# Fitting a minibinder to a beta/gamma crystallin

How does a small protein grip a surface built largely of beta strands, where aromatic and aliphatic side chains lie among charged ones? Covering nonpolar groups is generally rewarded, but polar groups that lose their water need new partners. This is the problem posed by our target, a beta/gamma crystallin from Streptomycetaceae.

Target sequence: MLSRRTPLRVAVAALGAAAALALTTSAPAFAANEGDHWLSTPNCTADQKIELHLYTDGLYHDFQAINPTRTDGHCEFALLDGRFGWDSYSGAESPWYYDGPGHSYQAYVVDHTAGQVVYGIRN

Starting minibinder: QTTYKLDSRELDEDGTAEVDVRAEDDPDDVVALYLDLDEIAAPGDSVTSTDGDVTVTLTHSDETFPDGRPYRIIEVNGVEYPRLGF

Predicted starting complex, target first:
């Protein structure tokens, strides 16, 4: 029996607002988690990306994605908010996930060949 | 015969896992299977979904992530992928 639900992973598109620092009203340039946070194991590498995007409430909020850049085919790349989120074995970049109030995403990489796990920051 | 490989999985807040598998020889051939995690609440439980030539099984392992979420063993057409973490 098949479950027929619409996936949520494509609900958030990157807004592409390249001028995020010009658009924020806070002083996040020195205190915020925005930026690239690289995760590496012997066989796996990914960029935990945190960016401010314009959200549907008219305010800028953090969004998070994980972008794998190296895999031996046995790497798992995950972006999780508690018990929910995204993981992938293919090396594809995740959707952008809303990481504003009520959410606290953390990336991690599992290197099944090396038997290692590395965790990113929790935003 | 098309060989499908695990591509990704998304865990929804309502307890549904979407498992996307991709044909090895055709990157545009992606099959999405949906599995209800409430059916595998206990260690040892399995749930299976089939769409055409693709069957995906999730098995609840007795291991957990640090946040208490269970690790799950995933099989695509009988091919087992490694457990998440240890």
């Amino acid at each position: 029996m098949l479950s027929r639900r619409t996936p949520l992973r494509v609900a958030v598109a990157a807004l592409g607002a390249a001028a995020a620092l010009a658009l924020t009203t806070s002083a996040p340039a020195f205190a915020a988690n925005e930026g690239d946070h690289w995760l590496s194991t012997p066989n796996c590498t990914a960029d935990q990306k945190i960016e401010l995007h314009l959200y549907t409430d008219g305010l800028y909020h953090d969004f998070q994605a994980i972008n794998p850049t190296r895999t031996d085919g046995h790497c798992e790349f995950a972006l999780l908010d508690g018990r929910f989120g995204w993981d992938s074995y293919s090396g594809a970049e995740s959707p952008w996930y809303y990481d504003g109030p009520g959410h606290s995403y953390q990336a991690y990489v599992v290197d099944h060949t090396a038997g290692q796990v590395v965790y990113g920051i929790r935003n | 015969q098309t060989t499908y490989k695990l591509d990704s999985r998304e865990l929804d807040e309502d307890g549904t896992a979407e498992v996307d598998v991709r044909a090895e020889d055709d990157p545009d051939d992606v099959v999405a299977l949906y599995l209800d995690l409430d059916e595998i609440a206990a260690p040892g439980d399995s749930v299976t979904s089939t769409d055409g030539d693709v069957t995906v099984t999730l098995t609840h392992s007795d291991e957990t992530f640090p946040d208490g979420r269970p690790y799950r063993i995933i099989e695509v057409n009988g091919v087992e992928y490694p457990r998440l973490g240890f």

Every complex here is a computed model, and every outcome is a prediction rather than a measurement. Each round is compared with the reference, the best design so far. Initially that is the starting binder, which the model cannot place on the target with confidence.

## Round 1: E13G

The loop replacement E13G is predicted to bind better and becomes the reference. The binder now has a defined position, with G13 hydrogen bonding to target R83, including backbone to backbone. Glycine's small size and flexibility may permit this close approach.

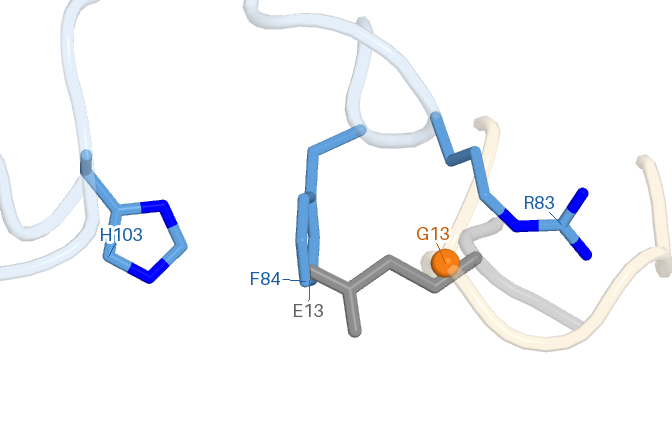
E13G near target R83, F84 and H103, with the old side chain in gray, the new in orange and target residues in blue. Each close-up shows one of several predicted models, with close polar atoms joined by dashes; the discussion ignores those that don't recur across predictions.

## Round 2: R69Q

R69Q leaves predicted binding about the same and is not kept. This loop arginine rests against target L80, which glutamine only grazes, while the backbone of binder P82 gains a hydrogen bond to target Y89. The charge seems dispensable here.

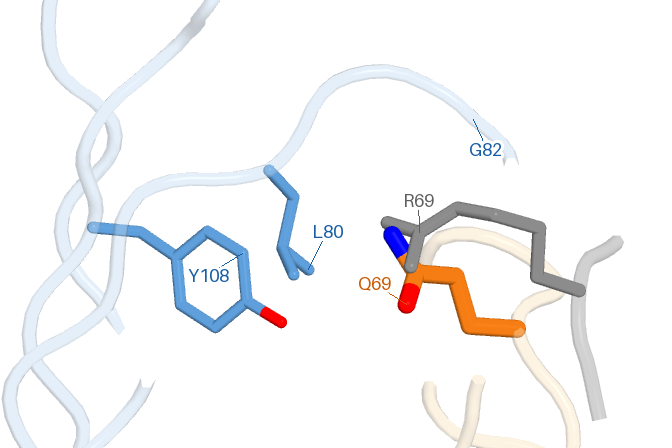
R69Q beside target L80, G82 and Y108.

## Round 3: G13Y

G13Y is disfavored by the calculation. Where glycine bonds through its backbone to target R83, tyrosine leaves the binder without a reliable placement. The loop may have no room for a ring.

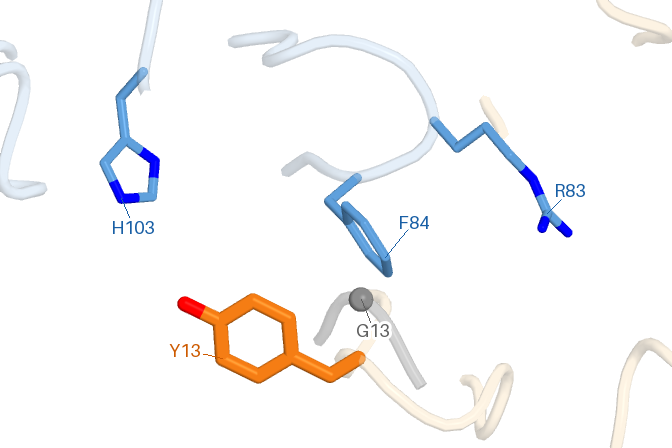
G13Y with target R83, F84 and H103.

## Round 4: L84H

L84H makes little difference to the prediction, so the reference stands. Leucine, in binder strand 7, lies against target V110. With histidine the binder shifts, and the ring brushes target E76, V110, H112 and V117, perhaps trading a firm contact for light ones.

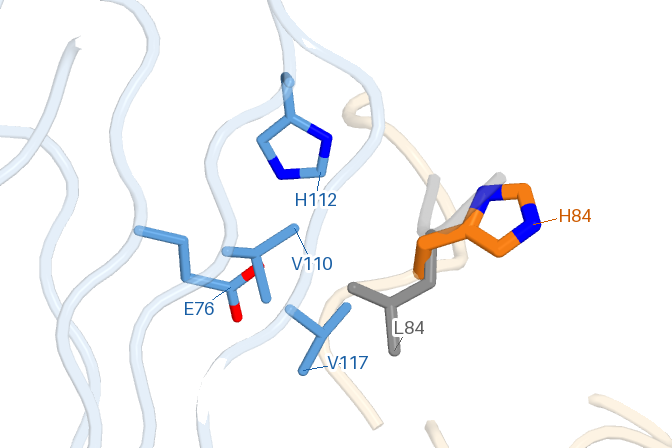
L84H among target E76, V110, H112 and V117.

## Round 5: G13Q

With G13Q the design is less likely to bind, by the model. The arrangement that bonds G13 to target R83 gives way to an uncertain one. Glutamine is neutral and flexible, so glycine's advantage probably goes beyond avoiding a charge or a ring.

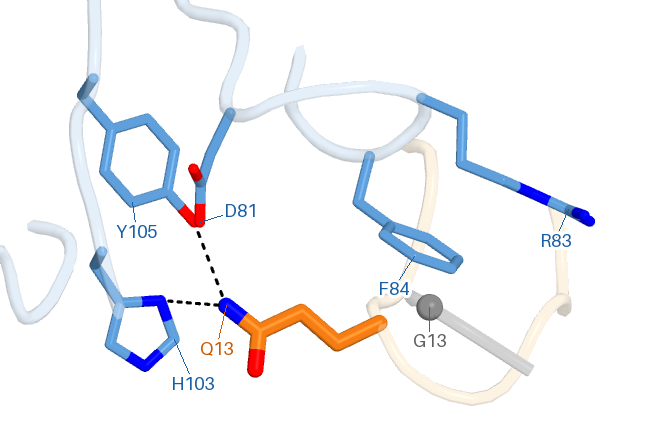
G13Q near target D81, R83, F84, H103 and Y105.

## Round 6: R9K

R9K is roughly neutral in the calculation and is not adopted. In binder strand 1, arginine forms salt bridges with target E76 and D87 and pairs with the D87 backbone. Lysine retains the D87 bridge and pairing but loses E76. New contacts, binder F65 with target L80 and binder R69 with target G82, may compensate.

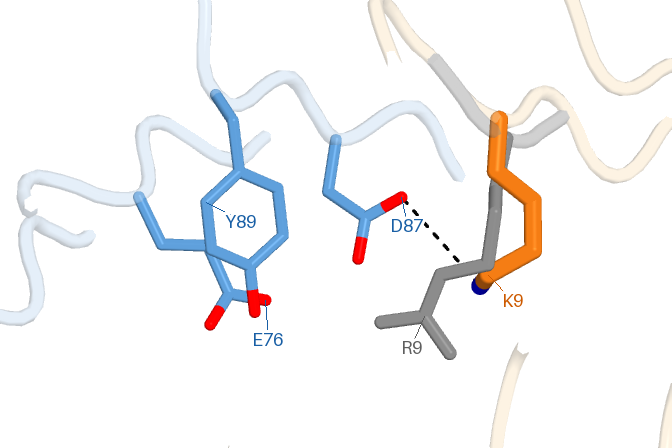
R9K with target E76, D87 and Y89.

## Round 7: L11N/R69K

L11N/R69K brings a predicted loss. In the reference, binder L11 touches target F84 and pairs with the backbone of target G85, while binder R69 meets target L80. The variant cannot be placed reliably. Losing leucine's nonpolar contact could matter, but neither replacement is tested alone.

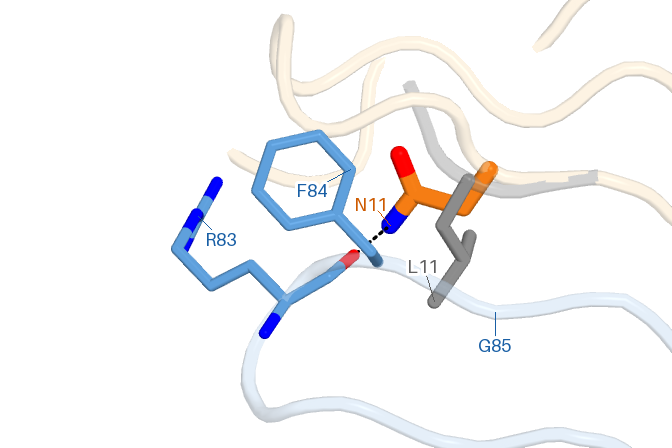
L11N beside target R83, F84 and G85.

## Round 8: E10D

E10D is predicted to bind far worse. The strand 1 glutamate hydrogen bonds to target Y97, and with aspartate no convincing complex emerges. The charge is unchanged but the side chain is one methylene shorter, which suggests that reach matters.

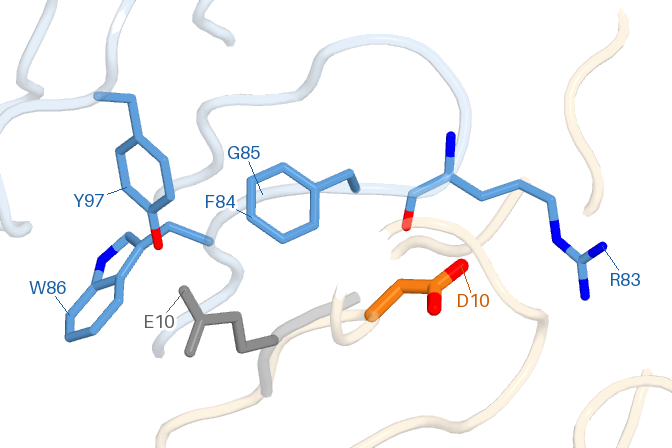
E10D near target G85, W86 and Y97.

## Round 9: R9H/R83S

The modelled interaction gets weaker with R9H/R83S, and the binder's position becomes uncertain. Binder R9 bridges target E76 and D87 in the reference, whereas binder R83 only skims target H112. Shorter, mostly uncharged histidine is a plausible cause, though serine may contribute.

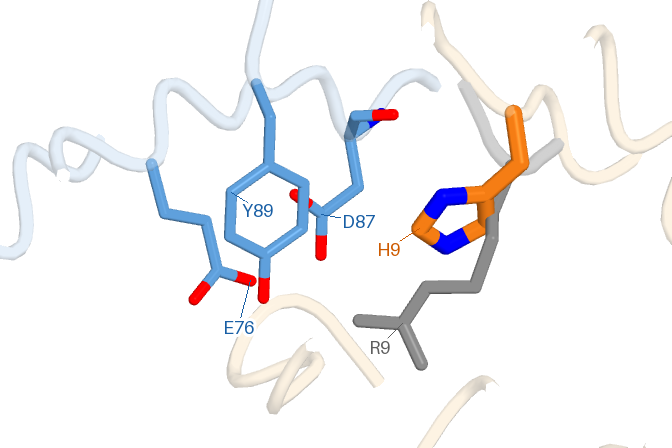
R9H with target E76, D87 and Y89.

## Round 10: R83V

R83V gives a large predicted gain and becomes the reference. In binder strand 7, an arginine that hardly reaches target H112 yields to a valine seated against target E76. The binder shifts: its Y81 meets target Y89, and its P82 backbone hydrogen bonds to target Y89 and H112. Binder L11 and F65 leave target F84 and Y108, respectively. Compact, strand-favoring valine may let this whole segment settle closer.

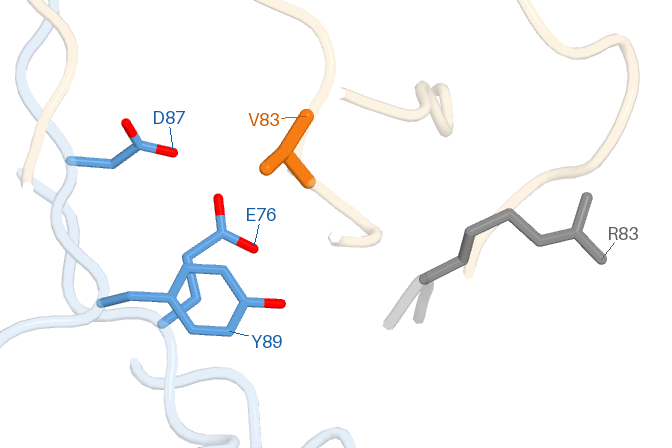
Binder R83V near target E76, D87 and Y89, with the old binder laid onto the new pose.

## Round 11: L11Y

L11Y is predicted to bind worse. Leucine now rests on target R83; tyrosine instead meets target L80, F84 and G85, keeping the backbone pairing. Binder G13 loses a hydrogen bond to target R83, and binder F86 moves from target L80 and G85 to R83. The ring seems to gain contacts at its neighbors' expense.

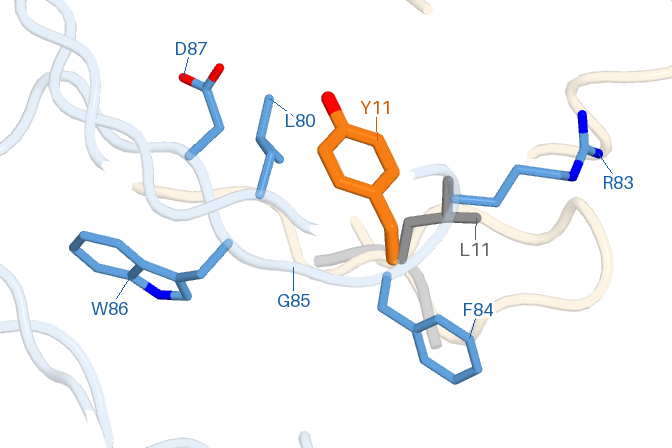
L11Y among target L80, R83, F84 and G85, with the old binder superimposed on the new pose.

## Round 12: F86Q

F86Q produces no clear predicted change, and phenylalanine stays. The binder's terminal ring covers target L80, G85, W86 and D87, while glutamine merely grazes target G82. Strand 1 also loses its backbone bond to target Y89 and salt bridge to target E76. Fresh packing by binder L11 and L84 may offset these losses.

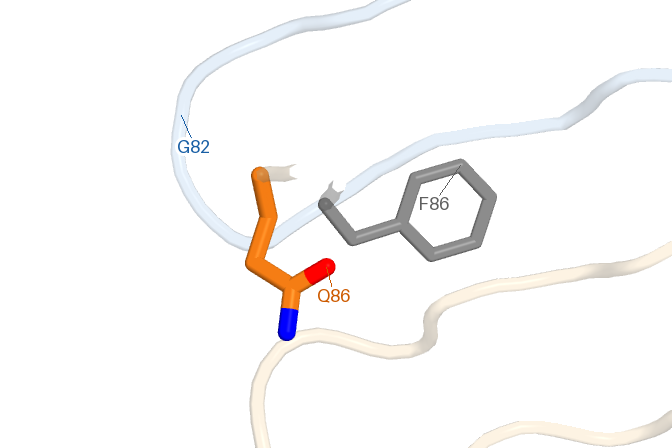
F86Q near target G82, with the old binder overlaid on the new pose.

## Round 13: R9K/E10Y/P82T

The calculation strongly disfavors R9K/E10Y/P82T. Lysine drops the salt bridge to target E76, and threonine loses proline's contacts with target H112. Tyrosine abandons target Y97 for the target's R9, W86 and P95. Since R9K alone is neutral in an earlier reference, suspicion falls on the other two replacements.

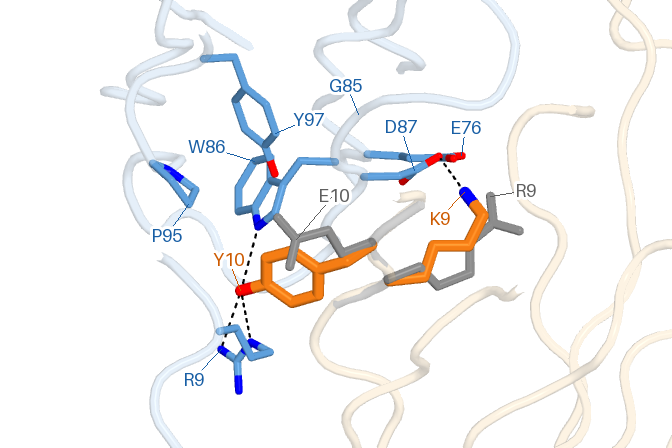
Binder R9K/E10Y near target E76, W86, D87 and Y97, with the old binder laid onto the new pose.

## Round 14: G13D

G13D weakens the modelled interaction. Aspartate loses glycine's backbone bonds to target R83 and scarcely meets target F84. New hydrogen bonds from binder D7 to target S90 and binder R69 to target G82 apparently cannot make up the difference.

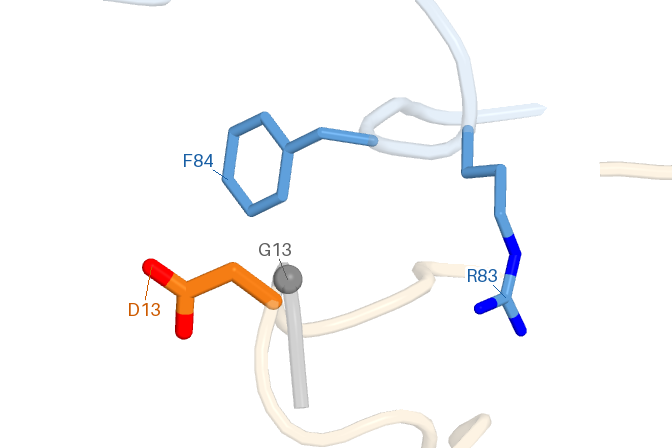
G13D beside target R83 and F84.

## Round 15: D20I/E75D

D20I/E75D is favored by the calculation, and both replacements enter the reference. These positions, in binder strands 2 and 6, make no persistent target contact before or after, so contacts do not explain the result.

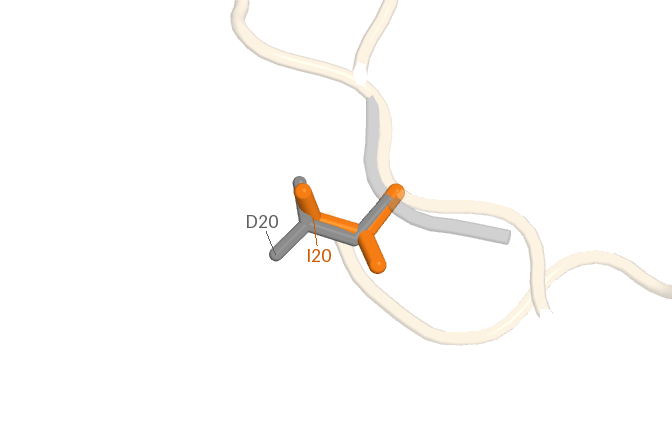
D20I, with no target residue close enough to draw.

## Round 16: E10I/D38N/D67S

E10I/D38N/D67S causes a large predicted loss. Isoleucine cannot supply glutamate's hydrogen bond to target Y97. In the binder's loops, N38 gains a hydrogen bond to target R83, while S67 loosens the contact with target Y119. Binder F86 also loses some packing. Removing E10 is again a likely cause, though not isolated here.

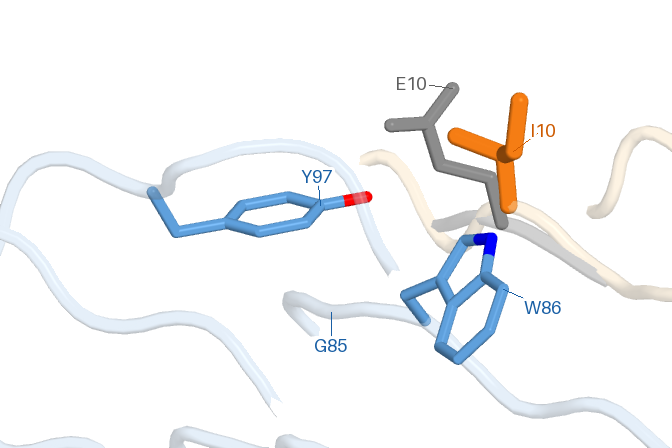
E10I with target G85, W86 and Y97.

## Round 17: L6F/L11K/D12K

With L6F/L11K/D12K the design is more likely to bind, by the model, and becomes the reference. These strand 1 positions keep their partners: F6 lies on target Y89, K11 rests on target R83 and pairs with target G85, and K12 skims target R83 and F84. Binder G13 loses its bond to the target R83 backbone but still hydrogen bonds to that residue. The contacts offer no clear explanation, and no single replacement can take the credit.

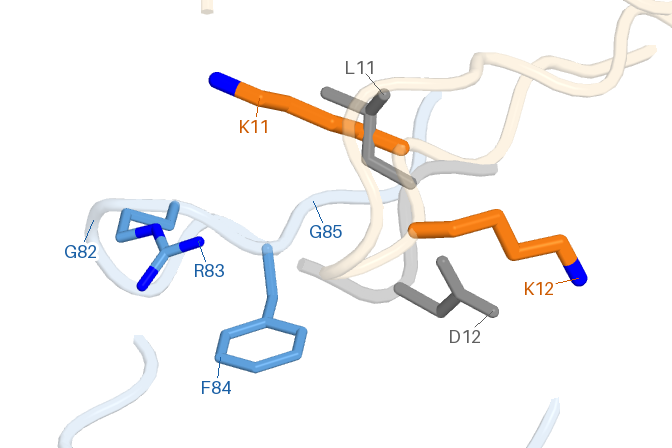
L11K/D12K near target G82, R83, F84 and G85.

## Round 18: D7Q/R9I/L84F

D7Q/R9I/L84F is predicted to bind worse and is discarded. As the binder shifts, Q7 loses backbone pairing with target Y89, and I9 pairs with target D87 without a salt bridge. Binder F84 gains a backbone bond to target Y108 but stops packing against target E76, and binder F65 leaves target V110 and H112. Any of these losses could contribute.

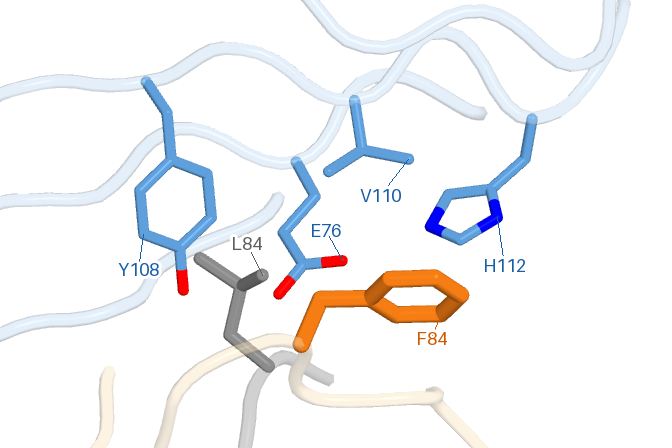
L84F among target E76, Y108, V110 and H112, with the old binder superimposed on the new pose.

## What the target asks of a binder

The best design comes from round 17 and carries L6F/L11K/D12K/E13G/D20I/E75D/R83V. It is predicted to bind far better than the start, with a confidently modelled interface.

Its sequence: QTTYKFDSREKKGDGTAEVIVRAEDDPDDVVALYLDLDEIAAPGDSVTSTDGDVTVTLTHSDETFPDGRPYRIIDVNGVEYPVLGF

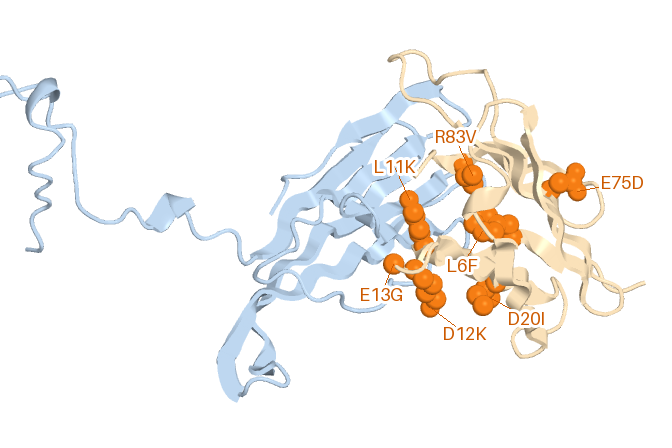
The whole final complex, with the target in pale blue, the binder in pale orange and side chains that differ from the start as orange spheres.

The predictions favor a binder strand that pairs with the target's backbone, joining binder positions 7, 9 and 11 to target Y89, D87 and G85. Along it, they favor glutamate at 10 to reach target Y97, and arginine or lysine at 9 to meet target D87. Position 11 accommodates leucine or, together with F6 and K12, lysine. In the following loop, glycine at 13 outperforms every alternative tried.

Binder strand 7 supplies a second patch, where the preferred design has P82 bonding through its backbone to target Y89 and H112, and a compact valine at 83 against target E76. Binder positions 69, 84 and 86 appear more tolerant, each accepting a polar replacement. The calculations argue against shortening or removing the acid at binder position 10, putting tyrosine at 11, adding a side chain at 13, or keeping the long, charged arginine at 83.